Side-chain swaps in a nanobody designed against a Dothideomycetes acyl-CoA-binding protein

Target, acyl-CoA-binding protein: MTTSFQKAATDVKNLNSQPSNDELLELYGLYKIANGENIENADKPGMFDLKGKAKYNQWQKFVSEGVTKADAEKKYVELVGSLKQKYGFKG

Starting nanobody: QVQLVESGGGLVQAEGSLRLSCLVSGDTDDDDDIGWYRQAPGKQREFVARIRLEVYIEYADSVRGRFTISKDNSKKTLYLQMGSLQPEDTAVYYCRLDKDGPYWGQGTQVTVSS

The two are predicted to dock like this:
Amino acid sequence: MTTSFQKAATDVKNLNSQPSNDELLELYGLYKIANGENIENADKPGMFDLKGKAKYNQWQKFVSEGVTKADAEKKYVELVGSLKQKYGFKG
Amino acid sequence: QVQLVESGGGLVQAEGSLRLSCLVSGDTDDDDDIGWYRQAPGKQREFVARIRLEVYIEYADSVRGRFTISKDNSKKTLYLQMGSLQPEDTAVYYCRLDKDGPYWGQGTQVTVSS
């Protein structure tokens, strides 16, 4: 992980308000790719696991768009920057 | 198939500290939302803290700055470090994991004496 990515992962926890569920799912999908996790090795969510489906679908969406590990780190930093502007930042 | 077992509760004097643990077993993922709730006598169960999607941590306003949630995925254990405890923190503390539905532990009693 890069220093910028590590700082962004810390900073997002210090926003003045909680991001929306969609924004958290975007962070999640980028986080999985930035950590080098392979979706092919992930358990698929069960039919009634709506939260698991949302997580898997967001992660799969970025994978299908060709987001690389380096792209994911950069996009994560950019997303956290925009969230700091939208929600305010303590610090 | 998911089991949550809390431990670490007890009797502590005001301004004291405790660390709660929740051992997670069964068919779970490290990125499942997981957290702590509590229920004081005669009150509704209330949210304390949770880790969301491994990317975000949420605290109830009443505990922010005094409690710290963390986890160790290699030990499948969720923690709650409670500091500056007050009698109002007296409750049964429950671990909750969100996957295909909510899963709850049995709870651990925390009693803070004045």

The site was largely helical. The target's Val12, Leu24, Leu25, Leu27, Tyr28 and Tyr31 offered nonpolar surface, alongside polar Gln18 and Asn21, basic Lys13, Lys32, Lys51 and Lys55, and acidic loop residues. The nanobody met it through all three CDRs. Numbering runs sequentially along each chain and follows no antibody scheme. All structures and outcomes here are computed predictions, plausible but never measured. Each variant was built on, and compared with, the best design so far, called the template.

The first variant was p.Asp31Gly + p.Ile57Leu. In CDR1, Asp31 had leaned on and hydrogen-bonded to target Tyr28 and formed salt bridges with target Lys32 and Lys55; in CDR2, Ile57 had rested against target Lys13. The modelled interface improved, and this became the template. Gly31 hydrogen-bonded to Lys55 through its backbone, while Leu57 kept the Lys13 contact. Binder Asp29 traded an unfavorable approach to target Asp43 for a salt bridge with Lys55, and binder Arg52 gained a hydrogen bond to target Gln18. Glycine may have let the loop settle differently, though this variant could not separate the swaps.

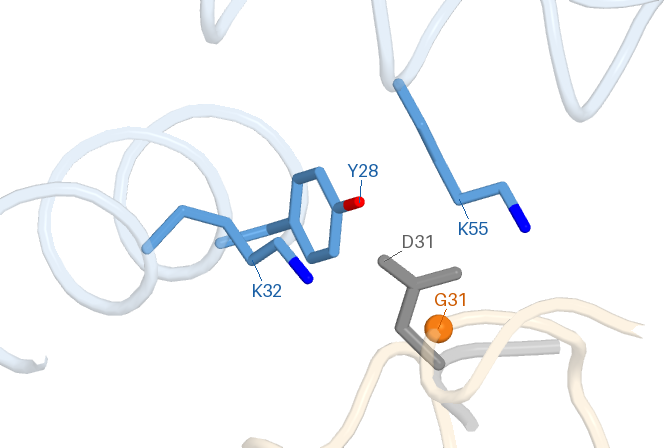
The p.Asp31Gly swap beside target Tyr28, Lys32 and Lys55, with the old side chain gray, the new one orange and target residues blue. Each close-up shows one of several predicted models, with close polar atoms joined by dashes; the text follows the consensus of the predictions, so the two can differ.

Next, p.Val55Ile enlarged a CDR2 side chain that sat against target Leu27 and Tyr31. Predicted affinity fell. Isoleucine additionally reached target Val12, Leu24, Tyr28 and Tyr76, but binder Glu54 lost target Tyr31 and binder Tyr56 lost Leu24. The extra bulk probably displaced its neighbors.

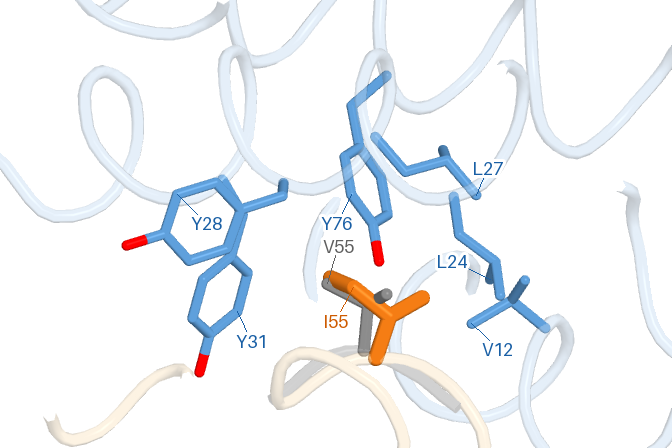
The p.Val55Ile swap among target Val12, Leu24, Leu27, Tyr28, Tyr31 and Tyr76.

In p.Arg52Leu, the outgoing CDR2 arginine had hydrogen-bonded to target Gln18 and Asn21 while lying along Leu24. The variant underperformed badly in silico. Leucine only grazed Gln18 and Leu24, and binder Asp29 lost its salt bridge, although binder Glu54 gained one with target Lys32. Leucine presumably lacked both the reach and the hydrogen-bond donors needed here.

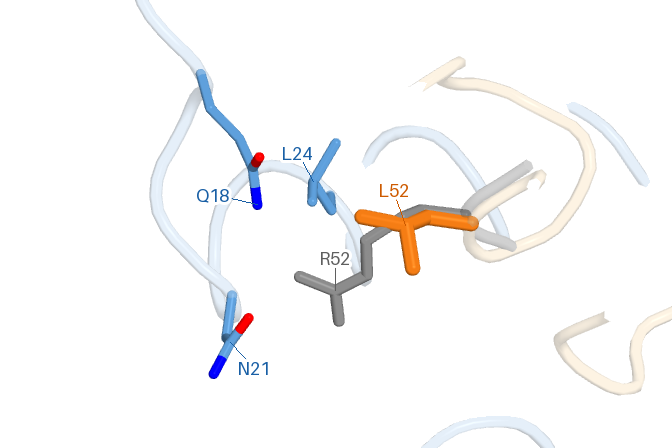
The p.Arg52Leu swap near target Gln18, Asn21 and Leu24.

The swap p.Gly31Asp restored the starting residue where glycine's backbone had bonded to target Lys55. The modelled interface deteriorated. Aspartate recovered its contacts with target Tyr28, Lys32 and Lys55, yet binder Asp29, Arg52 and Lys99 lost their links to target Lys55, Gln18 and Asp49, respectively. This isolated a benefit of glycine, which apparently lay in what it allowed other residues to do.

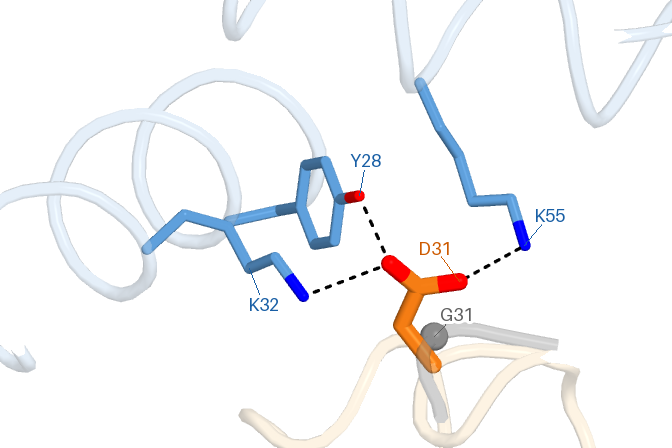
The p.Gly31Asp swap with target Tyr28, Lys32 and Lys55.

With p.Gly31Asp + p.Leu57Tyr, the same glycine was replaced together with the leucine beside target Lys13. Predicted affinity dropped. Aspartate brought the same gains and losses as before, binder Asp29 again approached target Asp43, and tyrosine simply maintained contact with Lys13. The aromatic ring offered no evident rescue.

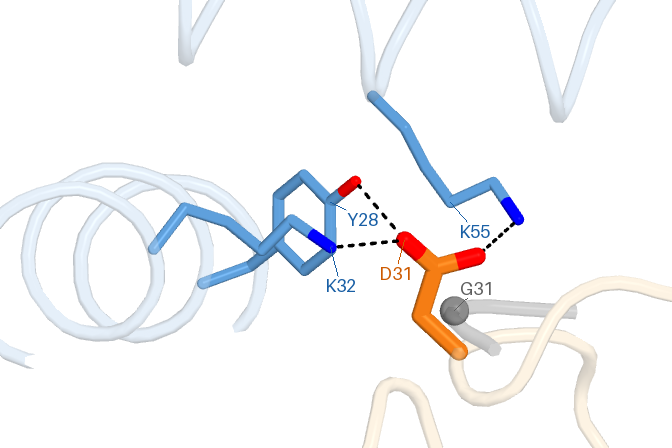
The p.Gly31Asp swap of the double variant, facing target Tyr28, Lys32 and Lys55.

The pair p.Asp32Lys + p.Arg52Ile removed a CDR1 salt bridge to target Lys55 and the arginine's contacts with target Gln18, Asn21 and Leu24. It underperformed by a wide margin in silico, and the nanobody could not be placed reliably. Lysine facing lysine and the loss of arginine's hydrogen bonds were both plausible causes, but their shares could not be separated.

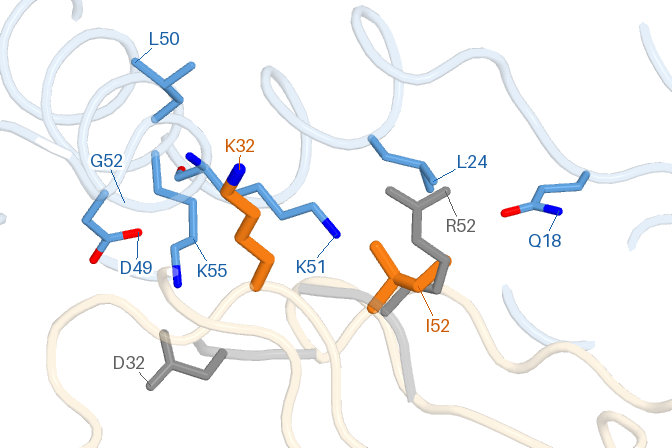
The p.Arg52Ile and p.Asp32Lys swaps laid onto the template's pose, near target Gln18, Leu24, Asp49, Lys51 and Lys55.

Then came p.Gly31Ile + p.Leu53Ala. Glycine had bonded to target Lys55, and Leu53 in CDR2 had nestled against target Leu24, Leu25, Tyr28 and Lys55. The modelled interface deteriorated sharply. Isoleucine found no lasting partner, and alanine retained only Tyr28. Binder Asp29 lost its salt bridge and neared target Asp43, while binder Asp30 paired with target Lys32 but approached Glu37. Lost nonpolar burial and a disturbed CDR1 could each have contributed.

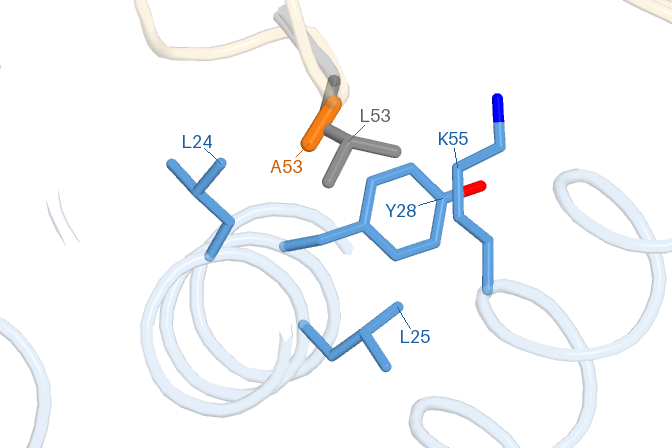
The p.Leu53Ala swap beside target Leu24, Leu25, Tyr28 and Lys55.

Both residues replaced in p.Asp29Phe + p.Gly31Asp had engaged target Lys55, by salt bridge and backbone hydrogen bond, respectively. Predicted affinity fell steeply. Phenylalanine made no consistent contact. Asp31 touched target Tyr28, paired with Lys32 and kept the backbone bond, but sat near acidic Glu37. Binder Arg52 and Lys99 again lost target Gln18 and Asp49. Since p.Gly31Asp alone had cost less, phenylalanine probably added to the damage.

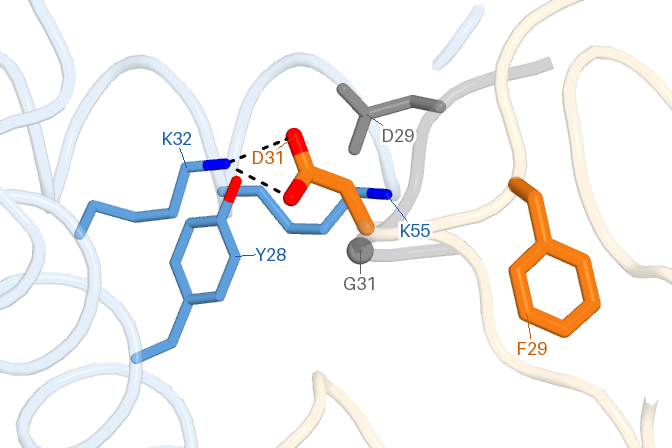
The p.Gly31Asp and p.Asp29Phe swaps with target Tyr28, Lys32 and Lys55.

The swap p.Asp29Asn kept the shape but removed the charge of the aspartate paired with target Lys55. This variant underperformed in silico. Asparagine merely brushed target Tyr28, and a new salt bridge between binder Glu54 and target Lys32 did not compensate. The negative charge itself seemed to matter.

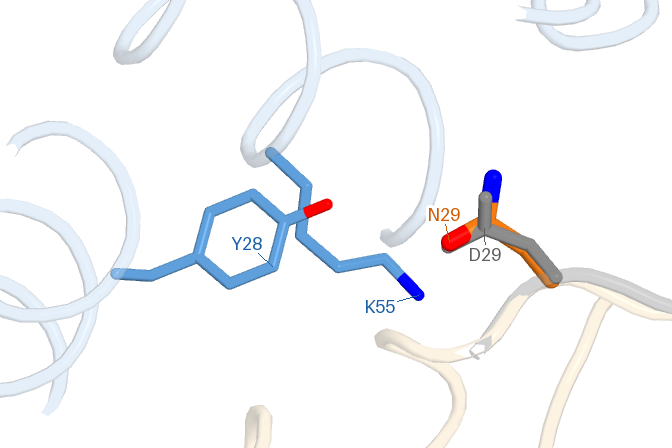
The p.Asp29Asn swap near target Tyr28 and Lys55.

Proline entered CDR2 with p.Val55Pro, replacing the valine against target Leu27 and Tyr31. The modelled interface deteriorated severely, with no dependable binding arrangement left. Proline restricts the backbone and lacks an amide hydrogen, so it may have distorted the loop, though there were no reliable contacts to confirm this.

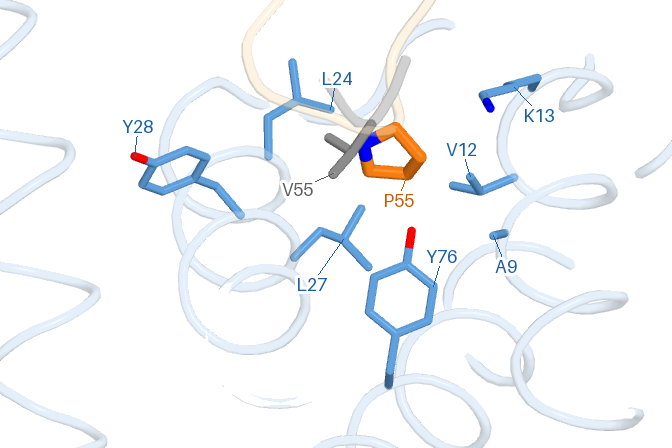
The p.Val55Pro swap laid onto the template's pose, among target Ala9, Val12, Lys13, Leu24, Leu27, Tyr28 and Tyr76.

At the neighboring position, p.Glu54Ser shortened a side chain that had lain against target Tyr31. Predicted affinity declined. Serine scarcely reached the ring, and binder Asp30 came close to the like-charged target Glu37. Glutamate's length probably supplied useful packing.

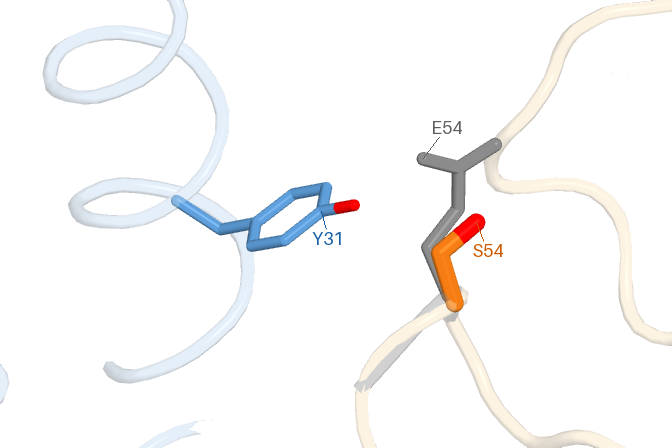
The p.Glu54Ser swap next to target Tyr31.

The swap p.Arg52Asp reversed the charge of the residue contacting target Gln18, Asn21 and Leu24. It heavily underperformed the template in silico. The nanobody shifted, and Asp52 paired with target Lys55, which binder Asp29 lost. Binder Leu53 and Val55 also parted from target Leu25 and Leu27. Like leucine, aspartate could not reproduce arginine's hydrogen bonds, which likely helped hold CDR2 in register.

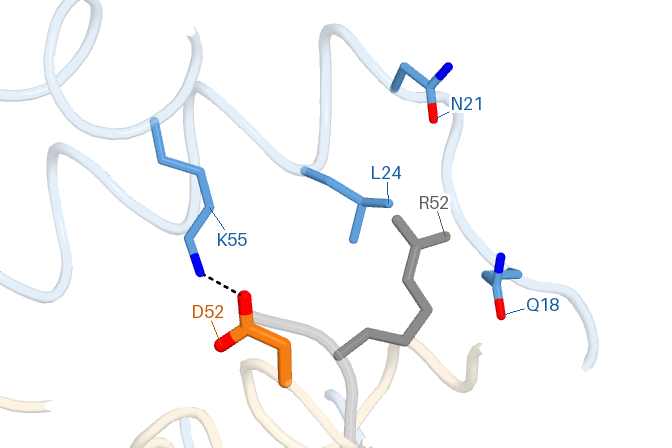
The p.Arg52Asp swap with target Gln18, Asn21, Leu24 and Lys55.

In p.Leu57Asp, an acid replaced the leucine resting on target Lys13. The variant outperformed the template in silico and took its place. Aspartate preserved the contact and added a salt bridge to Lys13, plausibly the main gain, since isoleucine, leucine and tyrosine could not complement that charge. Binder Glu54 also paired with target Lys32, while binder Asp32 drew near target Asp49, a repulsion that seemed tolerable.

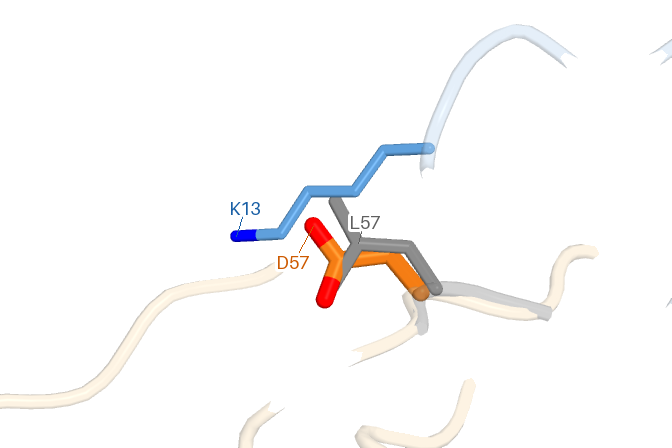
The p.Leu57Asp swap beside target Lys13.

On this template, p.Gly31Glu put a longer acid in place of the glycine bonded to target Lys55. Predicted affinity fell markedly. Glutamate hydrogen-bonded to target Tyr28, pressed against it and Lys32, and formed salt bridges with Lys32 and Lys55. However, it approached target Glu37, and binder Asp29 lost Lys55. Even relief of like-charge approaches at binder Asp27 and Asp32 did not compensate. As with every replacement of this glycine, a side chain appeared to unsettle Asp29.

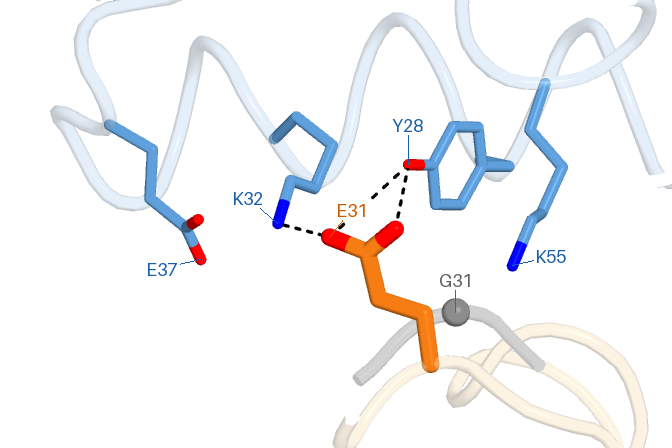
The p.Gly31Glu swap among target Tyr28, Lys32, Glu37 and Lys55.

The swap p.Asp57Arg reversed the charge of the aspartate paired with target Lys13. The modelled interface deteriorated greatly. Arginine still touched Lys13 but set positive charge against positive charge, and binder Glu58 lost a hydrogen bond to target Gln18. This supported an electrostatic preference at binder position 57.

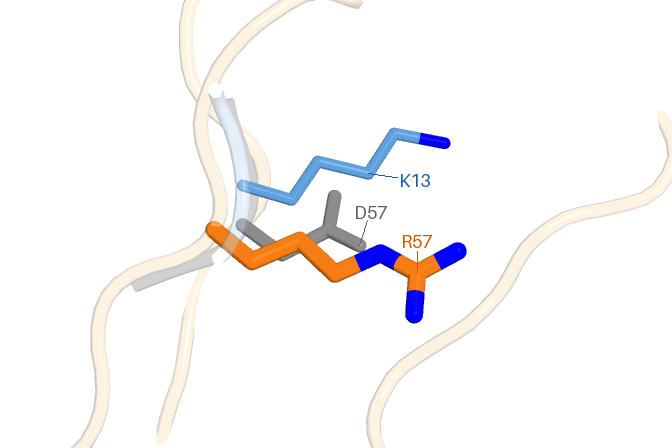
The p.Asp57Arg swap facing target Lys13.

The pair p.Tyr56Thr + p.Asp100Ser replaced a CDR2 ring spanning target Val12, Lys13, Gln18, Pro19 and Leu24, and a CDR3 residue touching target Asp49. It fell far short of the template in silico and yielded no trustworthy placement. Losing the broad aromatic contact was the likelier cause, but neither swap was tested alone.

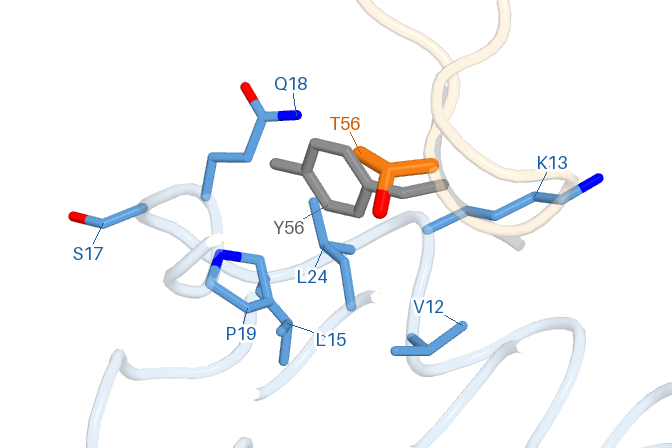
The p.Tyr56Thr swap laid onto the template's pose, near target Val12, Lys13, Leu15, Ser17, Gln18, Pro19 and Leu24.

The best design overall carried p.Asp31Gly + p.Ile57Asp relative to the start. It far outperformed the starting nanobody in silico, and its interface was predicted with confidence.

Final nanobody: QVQLVESGGGLVQAEGSLRLSCLVSGDTDDGDDIGWYRQAPGKQREFVARIRLEVYDEYADSVRGRFTISKDNSKKTLYLQMGSLQPEDTAVYYCRLDKDGPYWGQGTQVTVSS

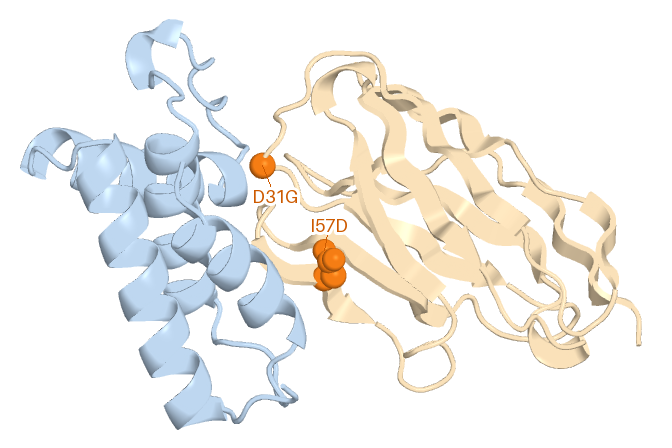
The whole final complex, with the target pale blue, the nanobody pale orange and the side chains that differ from the start as orange spheres.

For this target, the predictions favored a closely fitted CDR2 on the nonpolar helical surface. Binder position 52 called for arginine, reaching target Gln18 and Asn21; position 54 for glutamate over serine, against target Tyr31; and position 55 for a compact valine, against target Leu27 and Tyr31. Binder Leu53 and Tyr56 covered much of the nonpolar surface and looked worth keeping, although each was changed only alongside another swap.

Around that core, the predictions favored acids aimed at the target's lysines: binder Asp57 at Lys13, and binder Asp29 and, less certainly, Asp32 at Lys55. Binder position 31 did best as glycine, even though acids there formed salt bridges of their own. The predictions disfavored a side chain at binder position 31, a shorter residue at 52, extra bulk or proline at 55, loss of charge at 29 and positive charge at 57. Added contacts tended not to pay when they cost neighboring residues theirs.